The starting design was an 87-residue helical minibinder set against an SCP2 domain-containing protein from Alphaproteobacteria. All structures and binding effects described here were computed, and none was measured in an experiment.

Target sequence: MGDAHAHAGAAAFEGRMDISGSGFWDLLVAAAADDADLCGKAAHARACAFAVRIDDAQHLLEFHRGVLARLEGKDLTGIRFSISGPRSEWEKVITGAIPYARAINVFHGRLRVEGDALSVLWMTPALWQLWRVSARLVGGIGHG

Starting binder sequence: LEKKVLEFLQELLESFKEDDNFDDDFESFSRYVFKELRDDGNDDLFDFFQYLFDSFEFFFEPYPKDDDDDDGEAFIDFLVFAIELLR

Predicted structure:
């Protein structure tokens, strides 16, 4: 039983950082711009816009030439895929408590990925690194 | 194009499940895959698998902490996801 692991990662995120809020995603975009591994992986992938859905909240994002940016508004034109799921699963991914691949696995995970299959596959290494950046961001906030 | 990606991912998953000495067999398998992709002439598919295999250590790195660090578990999770995505 892995009860000890639930204490460490999730505590930094409890009620302090609202991952459904635009403030968190603004911070994540800034942190992503500073991560060379992510920029390299994203530059290899084609430009692609996608949606992150956390319960009822939606955040539109785009990678273009290795740079992650937020898209304003709710216009879904041009969105290639979406990643949707409950806040509790997103918190595990964003804090690094579970691997992204586990969360999107159709048999074990609670995130659902829908859309253009090749766009999803090309973006997956960049997305995986993005969630490593988010885990570092959350842990850095805990340290100050 | 998606069908060929699906076929190669399925082969990769079966090879990974059967082999305990992943490092040596991974090199042999990757040479096989790139030969097949080169013979097919699909540059986008070749670039995709080049990118995937160049990122391979990333798939096997534990998440930043306390994670159960079983070799290949996250990669298997990805392959299962990718195969179901393409079905």
């Amino acid at each position: 039983m892995g009860d000890a692991h639930a204490h460490a990662g999730a505590a930094a995120f409890e009620g302090r950082m609202d991952i459904s809020g635009s403030g968190f995603w603004d911070l994540l975009v800034a942190a992503a711009a500073d991560d060379a591994d992510l920029c390299g992986k994203a530059a290899h992938a084609r430009a692609c816009a996608f949606a992150v859905r956390i319960d009822d909240a939606q955040h539109l994002l785009e990678f273009h030439r290795g740079v992650l940016a937020r898209l304003e508004g709710k216009d879904l034109t041009g969105i290639r895929f979406s990643i949707s799921g409950p806040r509790s699963e997103w918190e595990k991914v964003i804090t690094g408590a579970i691997p992204y691949a586990r969360a999107i696995n159709v048999f074990h995970g609670r995130l659902r990925v829908e859309g253009d299959a090749l766009s999803v596959l090309w973006m997956t290494p960049a997305l995986w690194q993005l969630w490593r950046v988010s885990a570092r961001l959350v842990g850095g906030i805990g340290h100050g | 194009l998606e069908k060929k990606v699906l076929e190669f991912l399925q082969e990769l998953l079966e090879s990974f499940k059967e082999d305990d000495n992943f490092d040596d067999d991974f090199e042999s398998f990757s040479r096989y895959v790139f030969k097949e992709l080169r013979d097919d002439g699909n540059d986008d598919l070749f670039d995709f698998f080049q990118y995937l295999f160049d990122s391979f250590e990333f798939f096997f790195e534990p998440y930043p902490k306390d994670d159960d660090d079983d070799d290949g578990e996250a990669f298997i999770d990805f392959l299962v996801f990718a195969i179901e995505l393409l079905r």

The binder met the target mainly through its third and fourth helices. From the third, F48 and Y51 lay against target W122, while F58 and F59 reached target W128. From the fourth, F78, F81, L85 and L86 covered a largely nonpolar surface that included target I104, V113, V120 and L121. Binder D44, E61 and D77 formed salt bridges with target R46, R132 and R102, respectively. Each variant was compared with the reference, the best design so far, beginning with this one.

The first variant swapped L to M at position 1 and D to E at position 44. Binder L1, at the tip of the chain, had touched target L118, and D44 had paired with target R46. Together the swaps were predicted to boost binding, and both entered the reference. E44 kept the salt bridge, M1 had no steady partner, and binder V80 gained contact with target N105. The longer acid may have reached the arginine more easily, but the contacts did not establish which swap mattered.

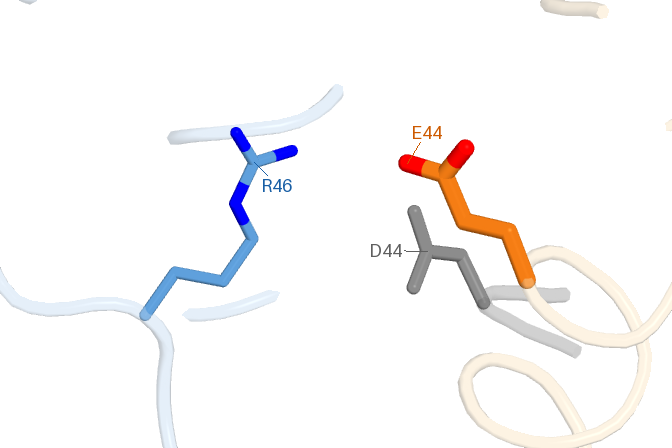
D to E at position 44 beside target R46, with the old side chain in gray, the new in orange and the target residue in blue. Only one of the repeated predictions is pictured each time, with dashes for its possible hydrogen bonds; the text counts only contacts that most of the models share.

Next came L to W at position 86, where the leucine near the end of the fourth helix had rested on target L121. Predicted binding diminished sharply. The tryptophan touched target L118 as well as L121, while binder E2 lost its contact with L118. The bulky ring may have crowded this end of the interface.

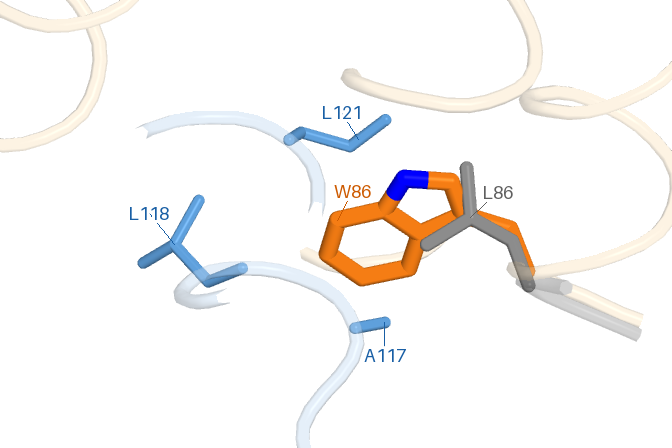
L to W at position 86, with target A117, L118 and L121.

Binder F78, in the fourth helix, had lain against target L121 and T124. Swapping F to L at position 78 was predicted to diminish binding. The leucine met target A101 and W128 instead, and although other contacts appeared, binder D77 and V80 lost theirs with target N105. The smaller side chain probably let the helix settle less favorably.

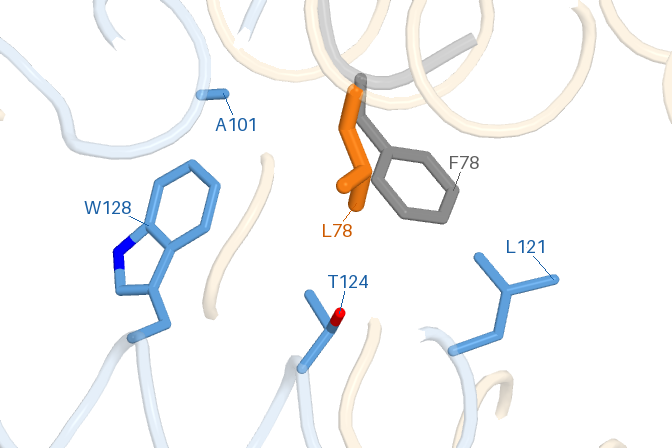
F to L at position 78, among target A101, L121, T124 and W128.

Another variant combined F to M at position 59 with F to L at position 81. The first ring had touched target W128, and the second target I104, V113 and V120. The pair diminished predicted binding. M59 added target T124, L81 traded target V120 for V106, and binder D77 lost its salt bridge to target R102. Either ring may have helped seat the helices.

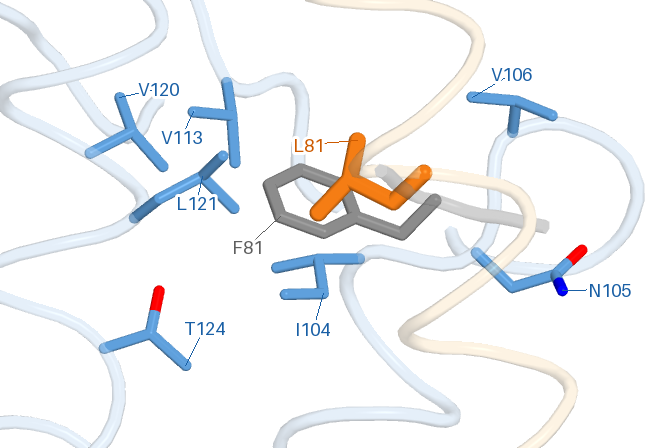
F to L at position 81, near target I104, V106, V113 and V120.

D to P at position 77 was then paired with F to Y at position 81. Binder D77 had engaged target A101, R102 and N105, a helical turn from the nonpolar site of F81. This variant was predicted to diminish binding greatly. The tyrosine kept the ring's contacts and added target V106, but the proline touched only target N105. Proline cannot form a salt bridge and tends to distort helices, although the new hydroxyl could also have been costly.

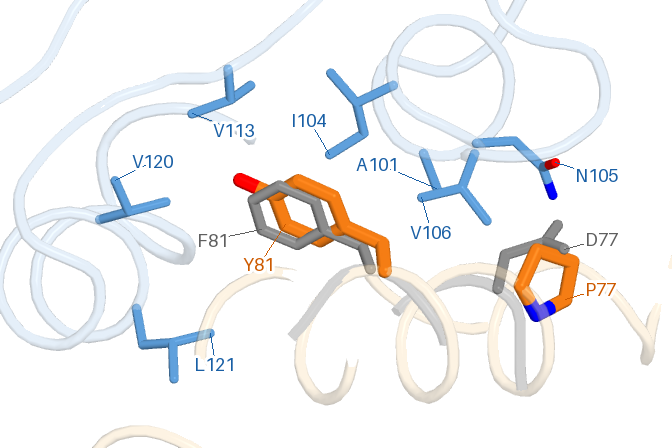
D to P at position 77 and F to Y at position 81, with target A101, I104, N105, V113 and V120.

The next swaps were Y to M at position 51 and Y to R at position 63. Binder Y51 had hydrogen-bonded to the backbone of target K41 and touched target H44, W122 and P125, while Y63, in a binder loop, had no steady partner in this reference. Predicted binding was essentially unchanged, and neither swap was kept. M51 retained only target W122 and P125, and R63 sat near the like charge of target R132. The contacts did not explain why this cost so little.

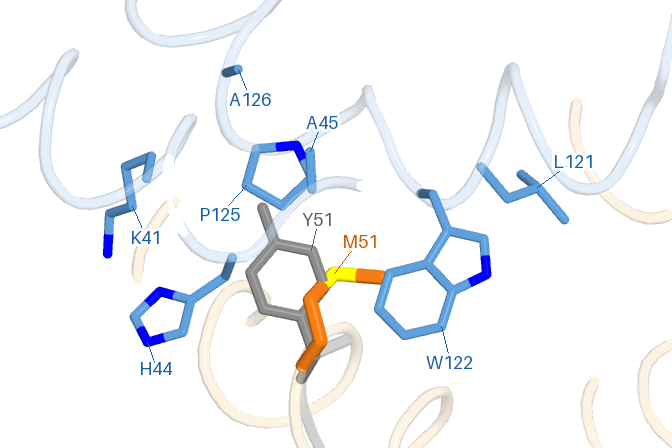
Y to M at position 51, with target K41, H44, W122 and P125.

L to F at position 9 and L to Y at position 52 altered leucines in the first and third helices that had made no steady target contact. The combination was predicted to boost binding and became the reference. Both rings reached target L121, and Y52 also hydrogen-bonded to its backbone and touched target P125. The larger side chains plausibly filled unused space, though their contributions could not be separated.

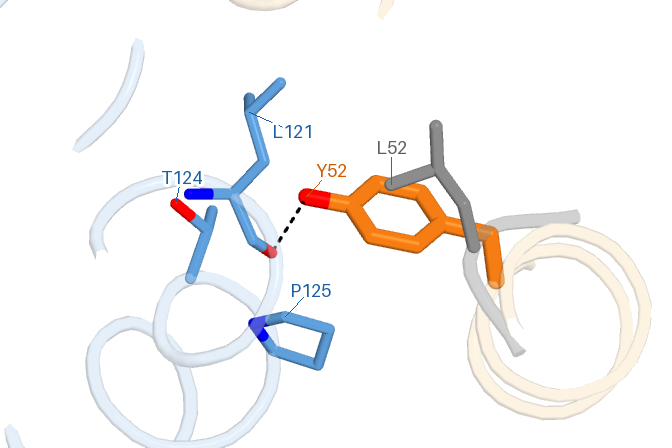
L to Y at position 52, beside target L121, T124 and P125.

A further variant swapped Y to E at position 52 and D to Y at position 77. Binder Y52 had covered target L121 and P125, and D77 had paired with target R102. Binding was predicted to diminish steeply. E52 only grazed the surface, without the backbone hydrogen bond, and Y77 touched just target N105. Placing a charge by nonpolar residues while removing one from a salt bridge probably mismatched both sites.

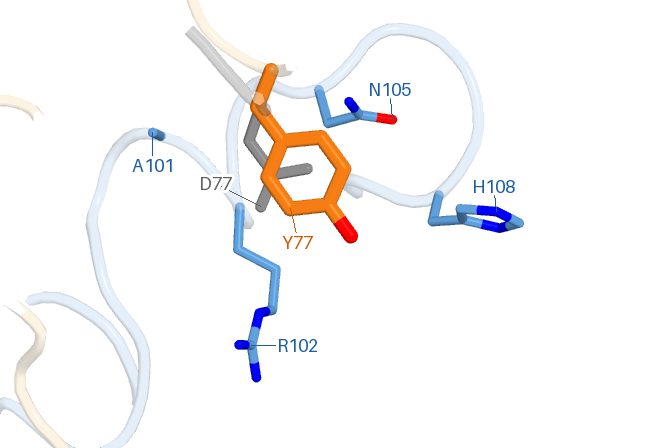
D to Y at position 77, with target A101, R102, N105 and H108.

Y to D at position 51 came with F to I at position 81, replacing rings that had lain by target W122 and V113, respectively. Predicted binding was greatly diminished. The complex could not be modelled reliably, so no new contacts could be read. Losing nonpolar coverage on both helices was a possible cause.

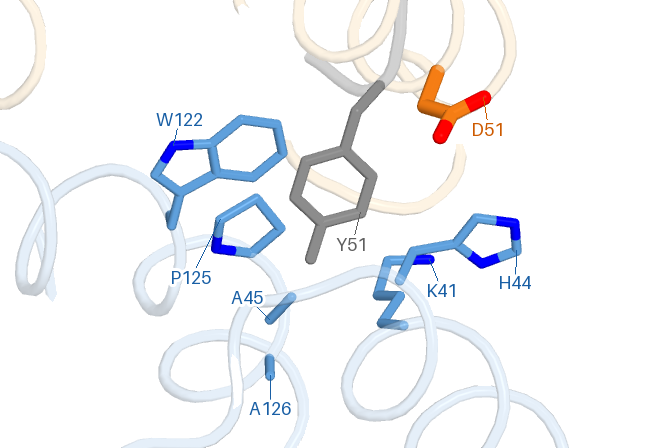
Y to D at position 51, laid onto the earlier design's pose near target K41, H44, W122 and P125.

F to D at position 81 changed only the ring nestled among target I104, V113 and V120. This swap was predicted to diminish binding severely. The aspartate hydrogen-bonded to target N105 and still touched I104, but left both valines. One polar bond probably could not repay the lost packing and the cost of drawing a charge out of water.

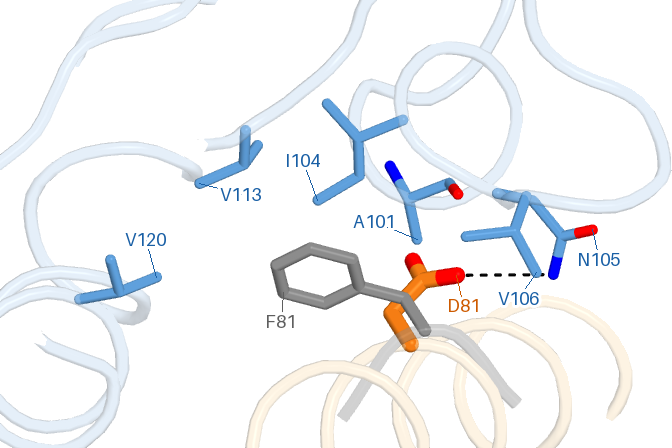
F to D at position 81, among target I104, N105, V113 and V120.

E to D at position 2 was tried with F to Y at position 81. Binder E2 had touched target L118 near the like-charged target D116, and F81 had occupied its nonpolar site. The prediction was for strongly diminished binding. Both new residues kept the packing partners of the old, while binder D77 lost a hydrogen bond to target N105. These small changes hardly explained the result, though a hydroxyl in nonpolar surroundings would fit both variants carrying Y81.

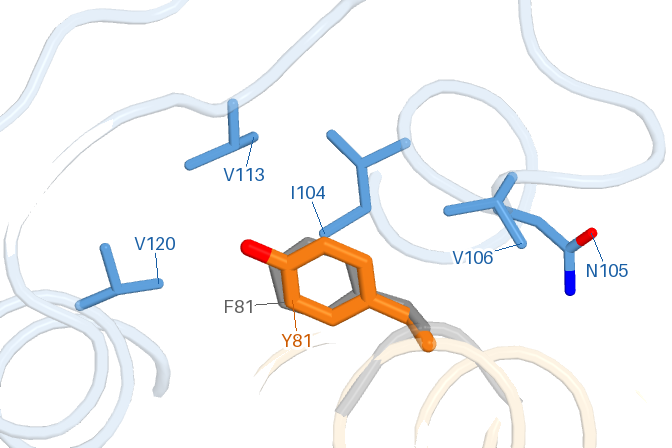
F to Y at position 81, with target I104, V113 and V120.

Near the end of the third helix, binder F58 had touched target K41 and R132. Swapping F to V at position 58 boosted predicted binding, and the valine was carried forward. It lay against target K41 and W128, with backbone hydrogen bonds to target W128 and R132. Binder D54 and S55 gained hydrogen bonds to target K41, suggesting that the smaller side chain let the helix draw closer.

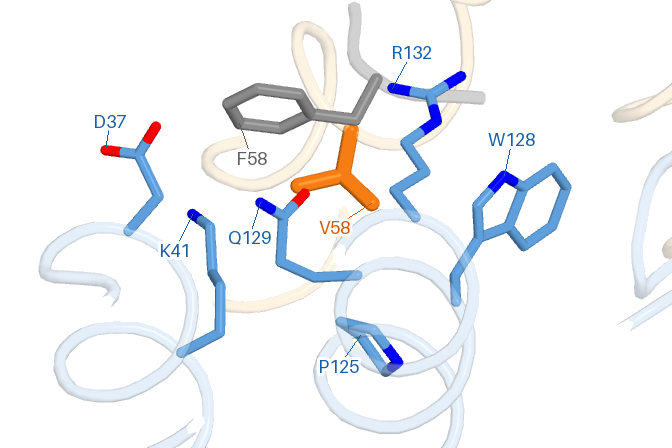
F to V at position 58, near target K41, W128 and R132.

F to V at position 48 was combined with Y to F at position 63. Binder F48 had covered target L121 and W122, and Y63 by now touched target G96, P99 and R132. The swaps were predicted to diminish binding heavily. No dependable bound arrangement emerged, leaving the lost ring and the lost hydroxyl both as possible causes.

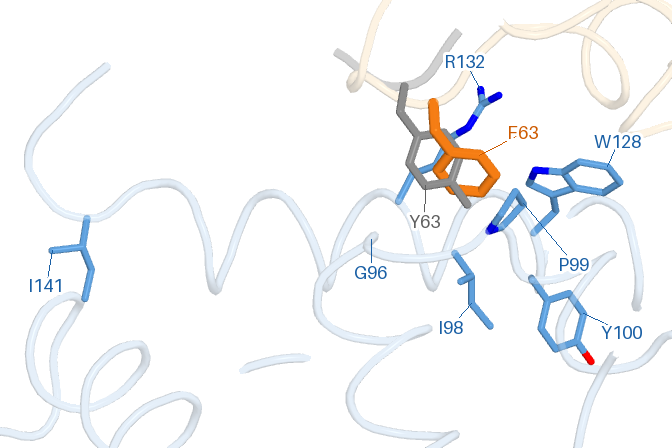
Y to F at position 63, with target G96, P99 and R132.

E to D at position 61 accompanied D to N at position 77. Binder E61, in a loop, had made a backbone hydrogen bond with target R132, and D77 a salt bridge with target R102. Predicted binding diminished. D61 formed a salt bridge with target R132, but N77 lost target R102, and binder D54, S55 and E57 lost their bonds to target K41. The missing charge at position 77 may have contributed.

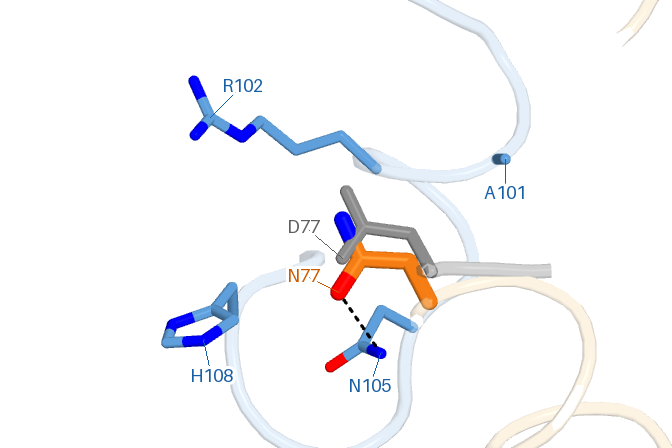
D to N at position 77, beside target A101, R102 and N105.

E to D at position 44 restored the original residue where the glutamate had paired with target R46. Predicted binding held steady, and the reference kept E44. The aspartate made the same salt bridge, so length seemed unimportant here. This hinted that M1 had contributed to the earlier gain, although the surrounding design had since changed.

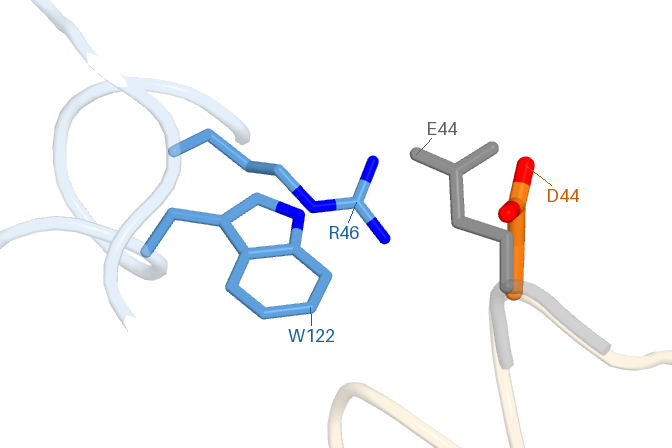
E to D at position 44, with target R46 and W122.

Y to L at position 63 was joined by L to A at position 86. The tyrosine had touched target G96, P99 and R132, and the leucine target L121. Binding was predicted to diminish markedly. L63 met target I98 and P99, A86 had no steady partner, and hydrogen bonds to target K41 and R132 disappeared. Trimming both side chains may have loosened the fit.

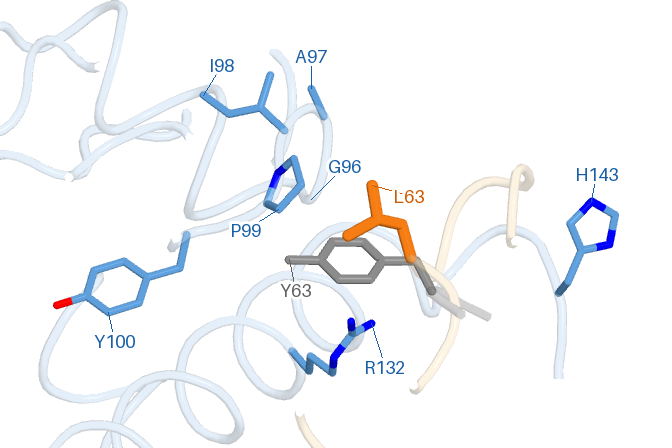
Y to L at position 63, near target G96, I98, P99 and R132.

K to E at position 17 reversed a charge on the first helix, where the lysine had made no steady target contact. Predicted binding stayed about the same, and the swap was not kept. The glutamate found no partner either, probably being too far from the target to matter.

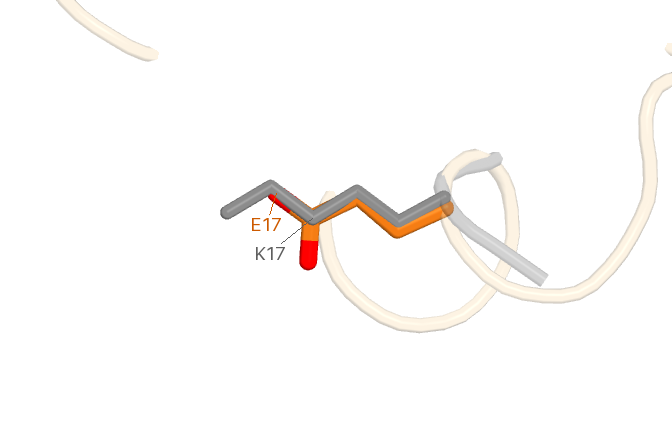
K to E at position 17, with no target residue close enough to be drawn.

The best design carried L to M at position 1, L to F at position 9, D to E at position 44, L to Y at position 52 and F to V at position 58. Together these were predicted to boost binding greatly over the start, with a confidently modelled interface.

Final binder sequence: MEKKVLEFFQELLESFKEDDNFDDDFESFSRYVFKELRDDGNDELFDFFQYYFDSFEVFFEPYPKDDDDDDGEAFIDFLVFAIELLR

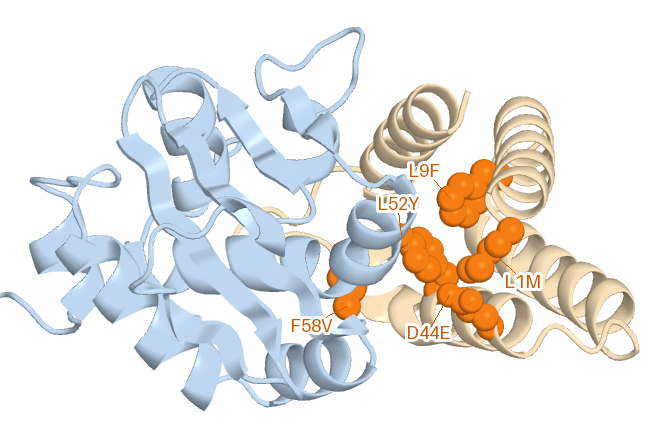
The final complex, with the target in pale blue, the binder in pale orange and side chains that differ from the start as orange spheres.

The predictions favored broad nonpolar coverage of target L121, W122, P125 and W128, supplied by aromatic residues at binder positions 9, 48, 52, 59 and 78 and leucines at 85 and 86. They favored phenylalanine at 81 against target I104, V113 and V120, and a compact valine at 58, with nearby polar groups reaching target K41. Either acid at 44 suited target R46. Aspartate at 77, facing target R102, seemed worth keeping, although it was never swapped alone. The changes to avoid were a charge at 81, leucine at 78 and tryptophan at 86, and, less certainly because they came in pairs, other replacements at 81, acids at 51 or 52, and small residues at 48 or 86.